# Reading the interface of a minibinder against an archaeal molybdopterin synthase

The landmark of this site is a tryptophan on a strand of the target, just past a loop carrying a proline and an isoleucine. The target is a putative molybdopterin synthase from Archaea, and its partner is an 80-residue minibinder. All structures and binding effects here are inferred by computation, not observed.

Target sequence: MIDVTEADFSIEDVVEKAKSEDVGAIVTFLGTVRNDGIKSMELEAYREAAISELERIRDEAIEKFHLKSVDIIHRVGSLSVGDNIVLIVCAAGHRKEAFEGCSYIIEELKVRSPIWKQEIKPDGYRWVGSD

Starting binder: NEAKLKREMLLFVENFKTYMRKLLRVARNEGYSFKEIEAKLQAIIIEKVNKYVKNPKLKKEAKERLDKFLKELIEEAKKQ

Backbone model:
């Protein structure tokens, strides 16, 4: 499942869906909003463009690391400190492939995903974070 | 203070350049022409600068910096 959505997600539901008889390892990455001196974070995307790039990253990771499945759910909208931002679930036959696949996806998301992030500070001025 | 606002605008511009490069890559993968991409990115520059840069003088400067970057970005991409 690849999604770019305002809705929060259930980590448990996504992980359970990734289980199958030929899956021996599931690696999960959860990104959340840190308190780096900010009030909130606003995230924006052109949904179709963002999903297309995430699908390319997923397909690459599956091919390179022989993953059984990949789920990537990225949130957009106004998020508060502690809120979930992104969930990546990588299922593979063995743990090495699952870890390597997850690491690949994290790094490629950082460089390639067309999702704009804006940190909102208490004094009302905007500071734009990248990556 | 005015110096702080200038620094924040410059950070916005540099971070937005990174976003524009990502958008260009995605649009090229989807088969858009350079003419279409330039038009889309120009509209995005106006939208985002208006939303996130409040000071009118700095807003104008941010738009000018990003318009210049867009032209350079498109020209560089055509050479590849």
């Amino acid at each position: 499942m690849i999604d770019v959505t305002e809705a929060d997600f259930s980590i448990e539901d996504v992980v359970e869906k990734a289980k199958s008889e030929d899956v021996g390892a599931i690696v999960t990455f959860l990104g959340t909003v840190r308190n780096d001196g900010i009030k909130s974070m606003e995230l924006e995307a052109y949904r179709e463009a963002a999903i297309s790039e995430l699908e390319r990253i997923r397909d690459e990771a599956i091919e390179k690391f022989h993953l059984k499945s990949v789920d990537i759910i990225h949130r957009v909208g106004s998020l508060s400190v502690g809120d979930n931002i992104v969930l990546i679930v990588c299922a593979a036959g063995h743990r090495k492939e699952a870890f390597e696949g997850c690491s690949y996806i994290i790094e490629e998301l950082k460089v390639r995903s067309p999702i704009w992030k804006q940190e909102i500070k208490p004094d009302g001025y905007r500071w734009v974070g990248s990556d | 203070n005015e110096a702080k606002l200038k620094r924040e605008m410059l950070l916005f511009v540099e971070n937005f350049k990174t976003y524009m490069r990502k958008l260009l890559r995605v649009a090229r993968n989807e088969g858009y022409s350079f003419k279409e991409i330039e038009a889309k990115l120009q509209a995005i520059i106006i939208e985002k600068v208006n939303k996130y840069v409040k000071n009118p003088k700095l807003k104008k400067e941010a738009k000018e910096r990003l318009d210049k970057f867009l032209k350079e970005l498109i020209e560089e991409a055509k050479k590849q």

That tryptophan is the target's Trp116, and the loop residues are Pro114 and Ile115. In the starting model, binder helix 1 runs across them toward a target helix bearing Ala49, Ser52 and Arg56, while binder helix 2 faces the target's Glu44 and Tyr46. Each variant is made from, and compared with, the incumbent, meaning the best design so far.

## 1. Alanine in place of Phe16

Alanine in place of Phe16, on binder helix 1, is expected to strengthen the complex. Both side chains rest against the target's Trp116, so the contact survives removal of the ring, and binder Leu23 now reaches the target's Pro114. A plausible reading is that the small methyl group lets the helix settle more comfortably against the bulky indole. This variant becomes the incumbent.

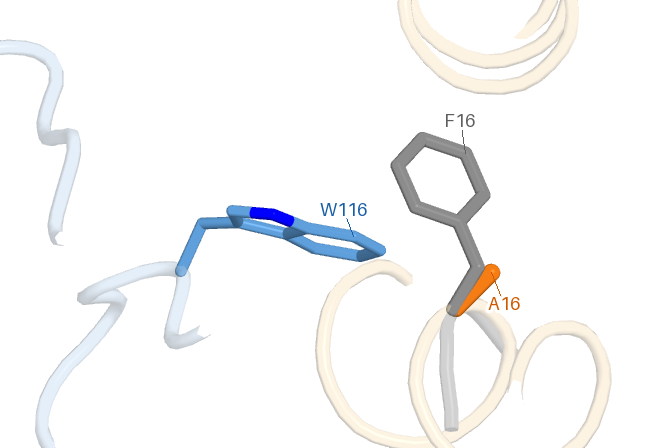
Alanine in place of Phe16 beside target Trp116, with the old side chain gray, the new one orange and the target blue. Dashes in these pictures mark polar contacts in a single prediction; the discussion ignores those that don't recur across predictions.

## 2. Lysine in place of Leu23

Introduced into helix 1, lysine in place of Leu23 is a large predicted setback for binding. Leucine lies against the target's Pro114, whereas the lysine variant cannot be placed reliably on the target, so its contacts are unknown. The likely problem is the cost of burying a charge against a nonpolar proline ring. Leu23 stays.

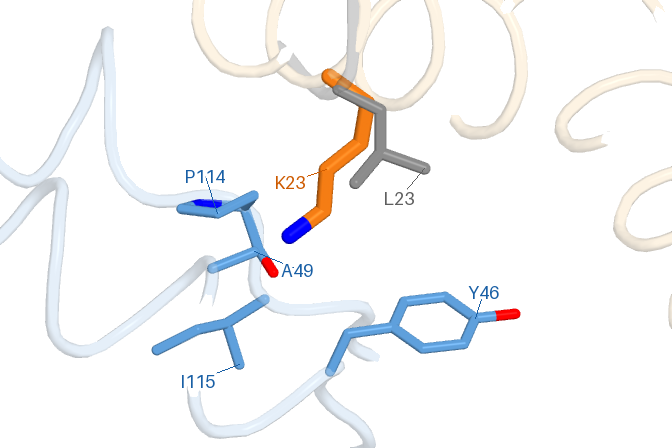
Lysine in place of Leu23, laid onto the earlier design's pose, with target Tyr46, Ala49, Pro114 and Ile115.

## 3. Tryptophan in place of Asn15, arginine in place of Lys54

For tryptophan in place of Asn15 together with arginine in place of Lys54, predicted binding is much lower. In the incumbent, Asn15 on helix 1 touches the target's Trp116 and hydrogen bonds to the backbone of target Lys117. Lys54, in a binder loop, only grazes target Gly129. The variant gives no trustworthy bound structure. Crowding by the new indole is a reasonable suspicion, but the edits are not separated, and neither is kept.

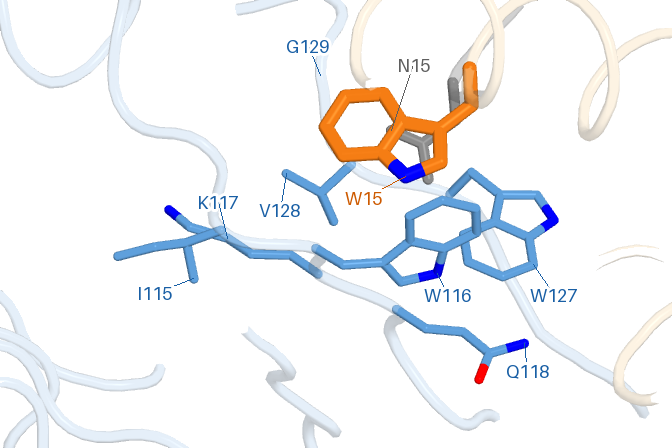
Tryptophan in place of Asn15, with target residues including Trp116, Lys117, Trp127 and Val128.

## 4. Phenylalanine in place of Asn15

With phenylalanine in place of Asn15, binding would probably be compromised. The ring meets the target's Trp116, Trp127 and Ser130 but gives up the backbone hydrogen bond. Binder Tyr19, Leu23 and Glu47 gain contacts with target Tyr46, while binder Tyr52 loses target Gln118. These scattered changes suggest that a bulky group here shifts the binder into a less favorable fit, despite the added contacts. The incumbent keeps Asn15.

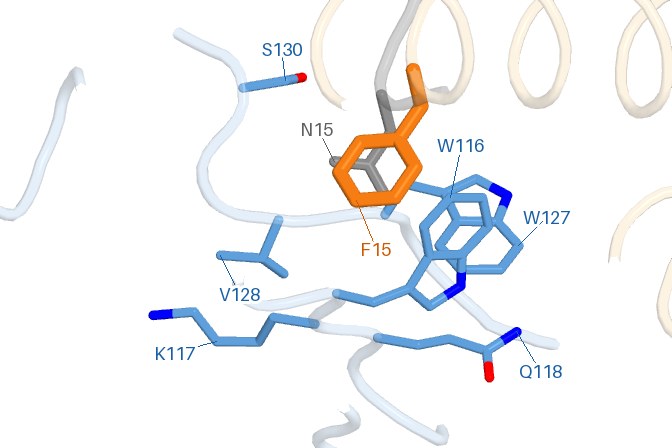
Phenylalanine in place of Asn15, with target residues including Trp116, Gln118, Trp127 and Ser130.

## 5. Methionine in place of Glu30

The computed consequence of methionine in place of Glu30 is greatly strengthened binding. Glutamate, near the end of helix 1, hydrogen bonds to the target's Ser52. Methionine instead lies across target Glu48, Ala49 and Ser52. A flexible nonpolar chain probably covers this helical surface better, and it removes a negative charge near the target's Glu48.

Elsewhere, binder Tyr52 switches its hydrogen bond from target Glu44 to Glu42, binder Asn15 leaves target Trp116, and binder Lys22 loses its bond to the backbone of target Ser113. This variant becomes the incumbent, carrying Ala16 and Met30.

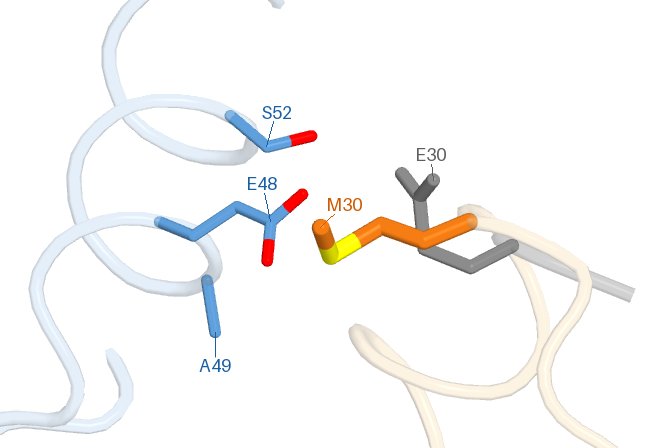
Methionine in place of Glu30, with target Glu48, Ala49 and Ser52.

## 6. Tryptophan in place of Ala27, valine in place of Ile44

Tryptophan in place of Ala27, combined with valine in place of Ile44, is expected to strengthen the complex. Ala27 on helix 1 makes no lasting contact, whereas tryptophan reaches the target's Tyr46 and Ala49. On helix 2, valine keeps isoleucine's contact with that same tyrosine.

Binder Tyr19 and Glu47 also engage target Tyr46, and binder Lys22 regains its backbone bond to target Ser113, although binder Lys51 loses a salt bridge to target Glu42. The indole may fill empty space around the tyrosine, but the credit belongs to the pair. Both edits join the incumbent.

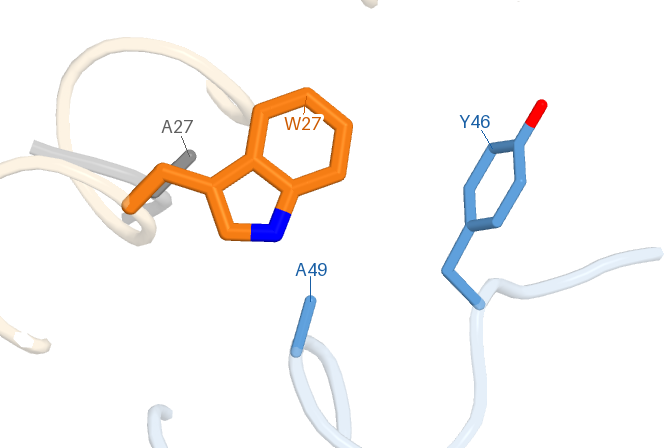
Tryptophan in place of Ala27, with target Tyr46 and Ala49.

## 7. Lysine in place of Leu11

Introduced into helix 1, lysine in place of Leu11 is predicted to be neutral for binding. Either side chain merely brushes the target's Trp127. At the rim of the interface, the charged tip can presumably stay in water, an option it may lack at binder position 23. The incumbent is unchanged.

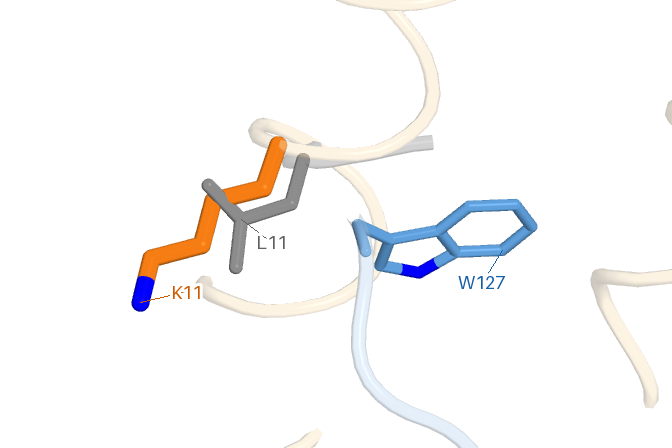
Lysine in place of Leu11, with target Trp127.

## 8. Glutamine in place of Asn29

For glutamine in place of Asn29, modelled binding is steady. Asparagine on helix 1 leans against the target's Arg56, and the longer amide keeps that contact while adding a hydrogen bond to it. An exposed hydrogen bond often earns little because it replaces bonds to water, which may be the case here. The edit is not carried forward.

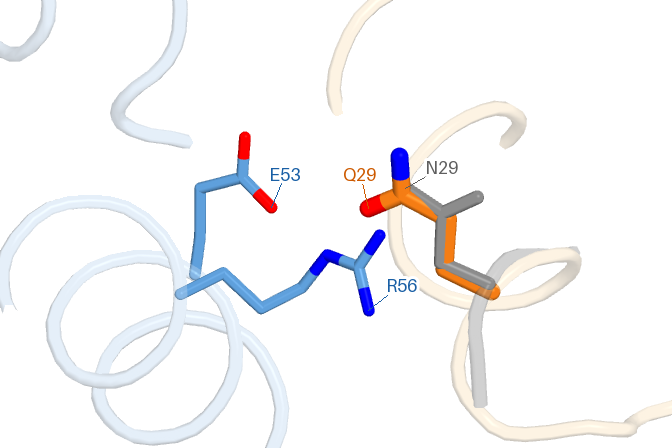
Glutamine in place of Asn29, with target Glu53 and Arg56.

## 9. Asparagine in place of Lys48

With asparagine in place of Lys48, binding would be expected to suffer. The lysine on helix 2 forms a salt bridge with the target's Glu44 and touches target Trp116. Asparagine keeps only the tryptophan contact, and binder Tyr52 loses its own contact with that ring. Binder Glu47 no longer sits close to the like charge of target Glu44, but this relief apparently does not repay the losses. Lys48 stays.

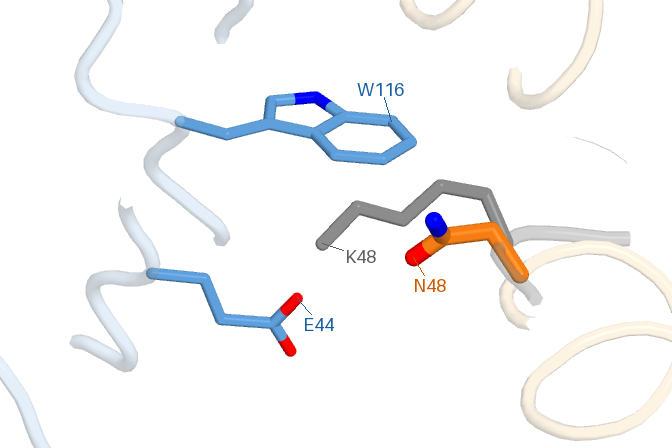
Asparagine in place of Lys48, with target Glu44 and Trp116.

## 10. Isoleucine in place of Thr18, phenylalanine in place of Tyr19

The predicted consequence of isoleucine in place of Thr18 and phenylalanine in place of Tyr19 is preserved binding. Both sit on helix 1, where position 18 has no persistent target contact before or after. Phenylalanine meets the same target residues as tyrosine: Tyr46, Pro114, Ile115 and Trp116. That suggests the ring matters more than its hydroxyl. Neither edit is adopted.

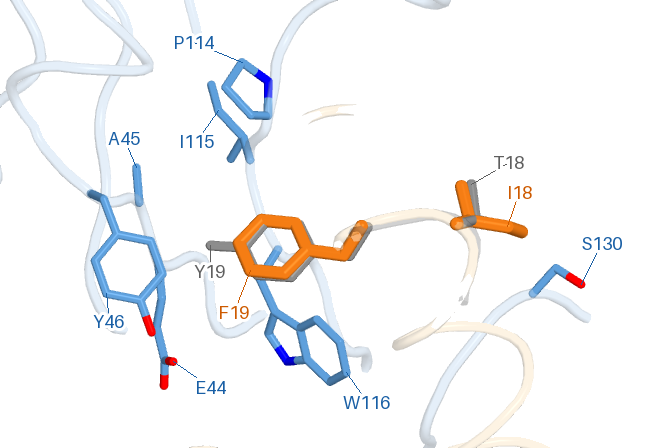
Phenylalanine in place of Tyr19 and isoleucine in place of Thr18, with target residues including Tyr46, Pro114, Ile115 and Trp116.

## 11. Serine in place of Glu36

Serine in place of Glu36 is expected to leave the complex about as strong as before. This helix 2 position has no regular partner on the target with either side chain, so shortening it and removing its charge probably goes unnoticed at the interface. The incumbent stands.

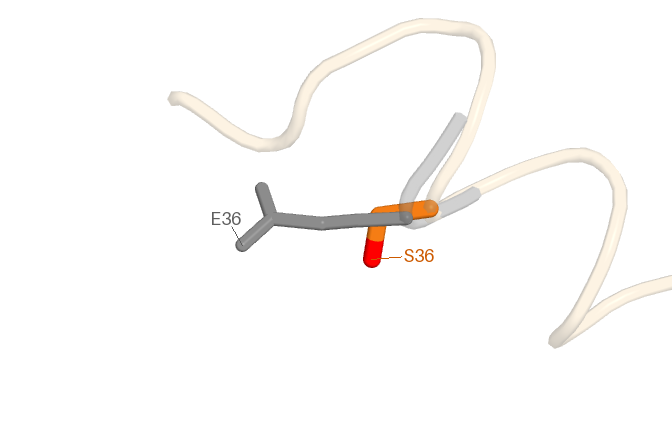
Serine in place of Glu36, with no target residue near enough to be drawn.

## 12. Valine in place of Leu11

Introduced into the incumbent, valine in place of Leu11 is a neutral change for computed binding. The shorter side chain loses leucine's faint contact with the target's Trp127. Taken with the lysine variant, this implies that the contact contributes little. Leu11 remains.

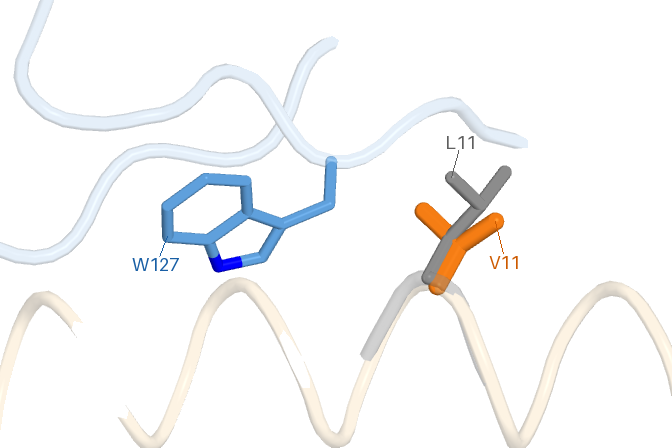
Valine in place of Leu11, with target Trp127.

## 13. Glutamine in place of Leu11, glycine in place of Asn15

For glutamine in place of Leu11 with glycine in place of Asn15, predicted binding holds level. In this incumbent, Asn15 hydrogen bonds to the backbone of the target's Val128 and Gly129. Glycine gives that up and only skims target Trp116 and Trp127, while glutamine gains a bond to the backbone of Trp127. Binder Tyr52 also stops resting against target Glu44.

The new bond may offset those lost, or binder position 15 may simply tolerate shrinking better than enlargement. The paired edits cannot settle which, and neither is kept.

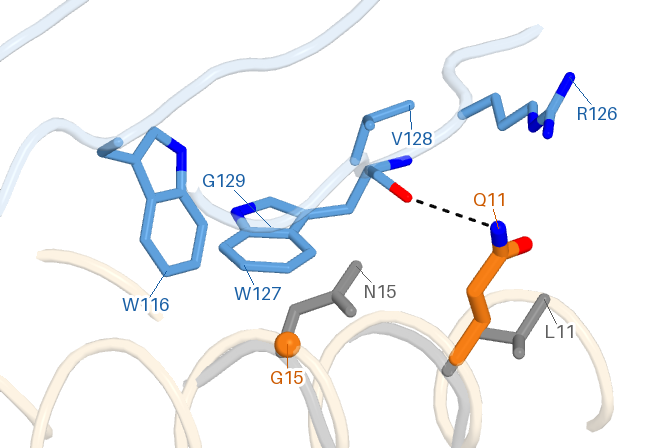
Glycine in place of Asn15 and glutamine in place of Leu11, with target Trp116, Arg126, Trp127, Val128 and Gly129.

## 14. Threonine in place of Arg25

With threonine in place of Arg25, modelled binding is essentially untouched. The arginine on helix 1 forms a salt bridge with the target's Glu53 but also lies against the positively charged target Arg112. Threonine reaches neither, and binder Tyr52 loses its packing against target Glu44. An attraction and a repulsion disappear together and may roughly cancel. The incumbent keeps Arg25.

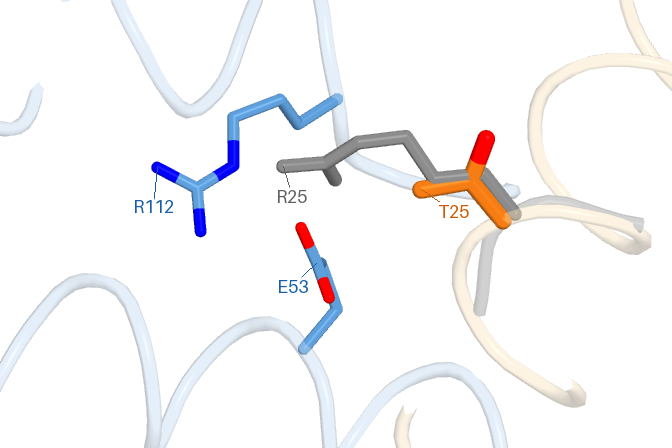
Threonine in place of Arg25, with target Glu53 and Arg112.

## 15. Leucine in place of Phe12

The expected consequence of leucine in place of Phe12 is preserved binding. From helix 1, either residue sits against the target's Trp116, so a sizeable aliphatic group seems able to stand in for the ring. Binder Lys22 loses its backbone bond to target Ser113, and binder Tyr52 its packing with target Glu44, at no evident net cost. Phe12 is retained.

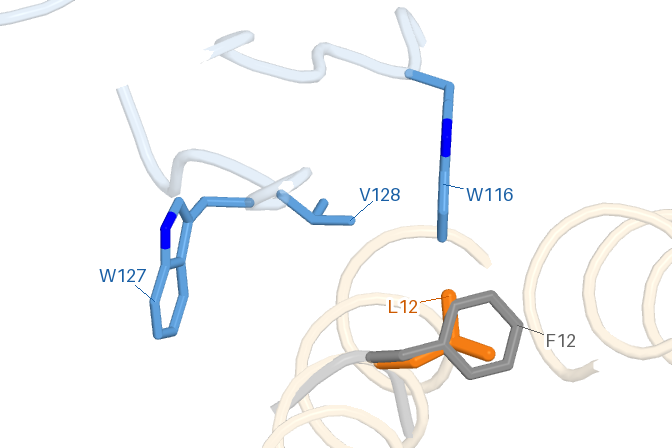
Leucine in place of Phe12, with target Trp116, Trp127 and Val128.

## 16. Valine in place of Phe12, leucine in place of Trp27

Valine in place of Phe12, together with leucine in place of Trp27, is expected to weaken the complex. Valine scarcely reaches the target's Trp116, while leucine loses target Tyr46 and keeps only a glancing contact with Ala49. Binder Tyr19 and Val44 also stop packing against that tyrosine.

Binder Asn15 gains contact with target Trp127 and the backbone of Lys117, and binder Tyr19 bonds to the backbone of target Tyr46, but these apparently cannot replace the lost nonpolar coverage. Either edit could be responsible, and both are dropped.

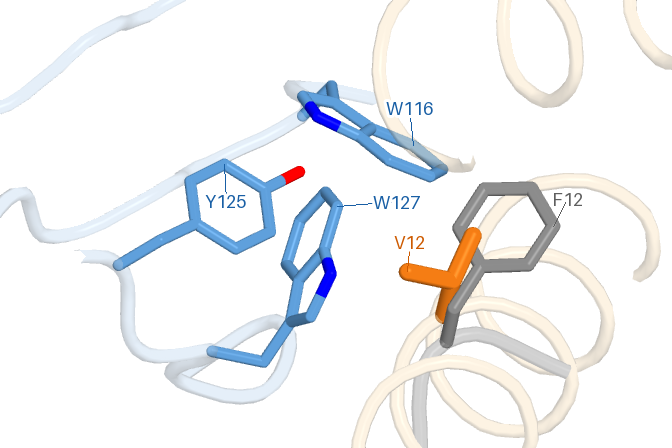
Valine in place of Phe12, with target Trp116, Tyr125 and Trp127.

## 17. Histidine in place of Met30

Introduced into helix 1, histidine in place of Met30 is a predicted setback for binding. Histidine touches and hydrogen bonds to the target's Ser52 but lacks methionine's contacts with target Glu48 and Ala49. Binder Tyr19 loses target Tyr46 and binder Trp27 loses target Ala49, although binder Val53 gains target Trp127. Glutamate and histidine both bond to the serine and both trail methionine, suggesting that coverage is worth more here than a hydrogen bond. Met30 stays.

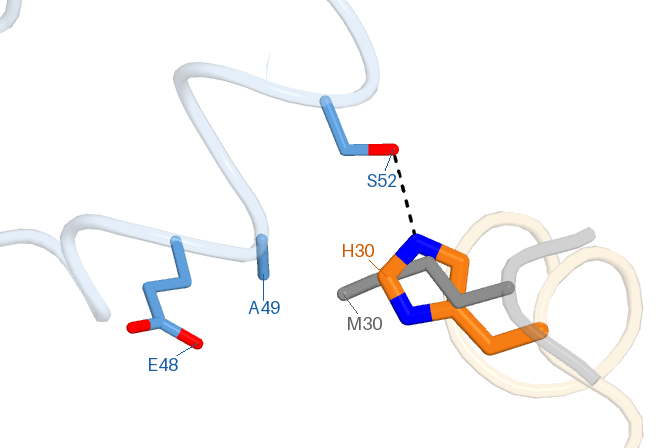
Histidine in place of Met30, with target Glu48, Ala49 and Ser52.

## The best design and what this target wants

The best design overall is variant 6, which carries Ala16, Trp27, Met30 and Val44. It is predicted to bind far better than the start, and its interface is modelled with confidence.

Final binder: NEAKLKREMLLFVENAKTYMRKLLRVWRNMGYSFKEIEAKLQAVIIEKVNKYVKNPKLKKEAKERLDKFLKELIEEAKKQ

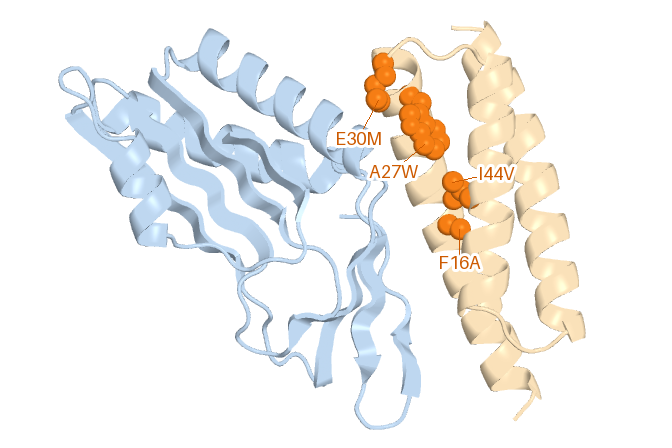
The whole final complex, with the target pale blue, the binder pale orange and the side chains that differ from the start as orange spheres.

The predictions favor a nonpolar face on binder helix 1, sized to the surface opposite. Against the target's Trp116, that means alanine at binder position 16 and phenylalanine or leucine at 12. Around target Pro114 and Tyr46, it means an aromatic ring at binder position 19 and leucine at 23. Toward target Ala49 and Ser52, they favor methionine at binder position 30, plus tryptophan at 27, whose gain is seen only alongside valine at 44. On helix 2, they favor Lys48 opposite the target's Glu44.

Binder positions 11, 18, 25, 29 and 36 tolerate the substitutions tried, with no predicted gain. The models argue against large aromatics at 15, phenylalanine at 16, lysine at 23, glutamate or histidine at 30, shrinking 12 and 27 together, and giving up the salt bridge at 48.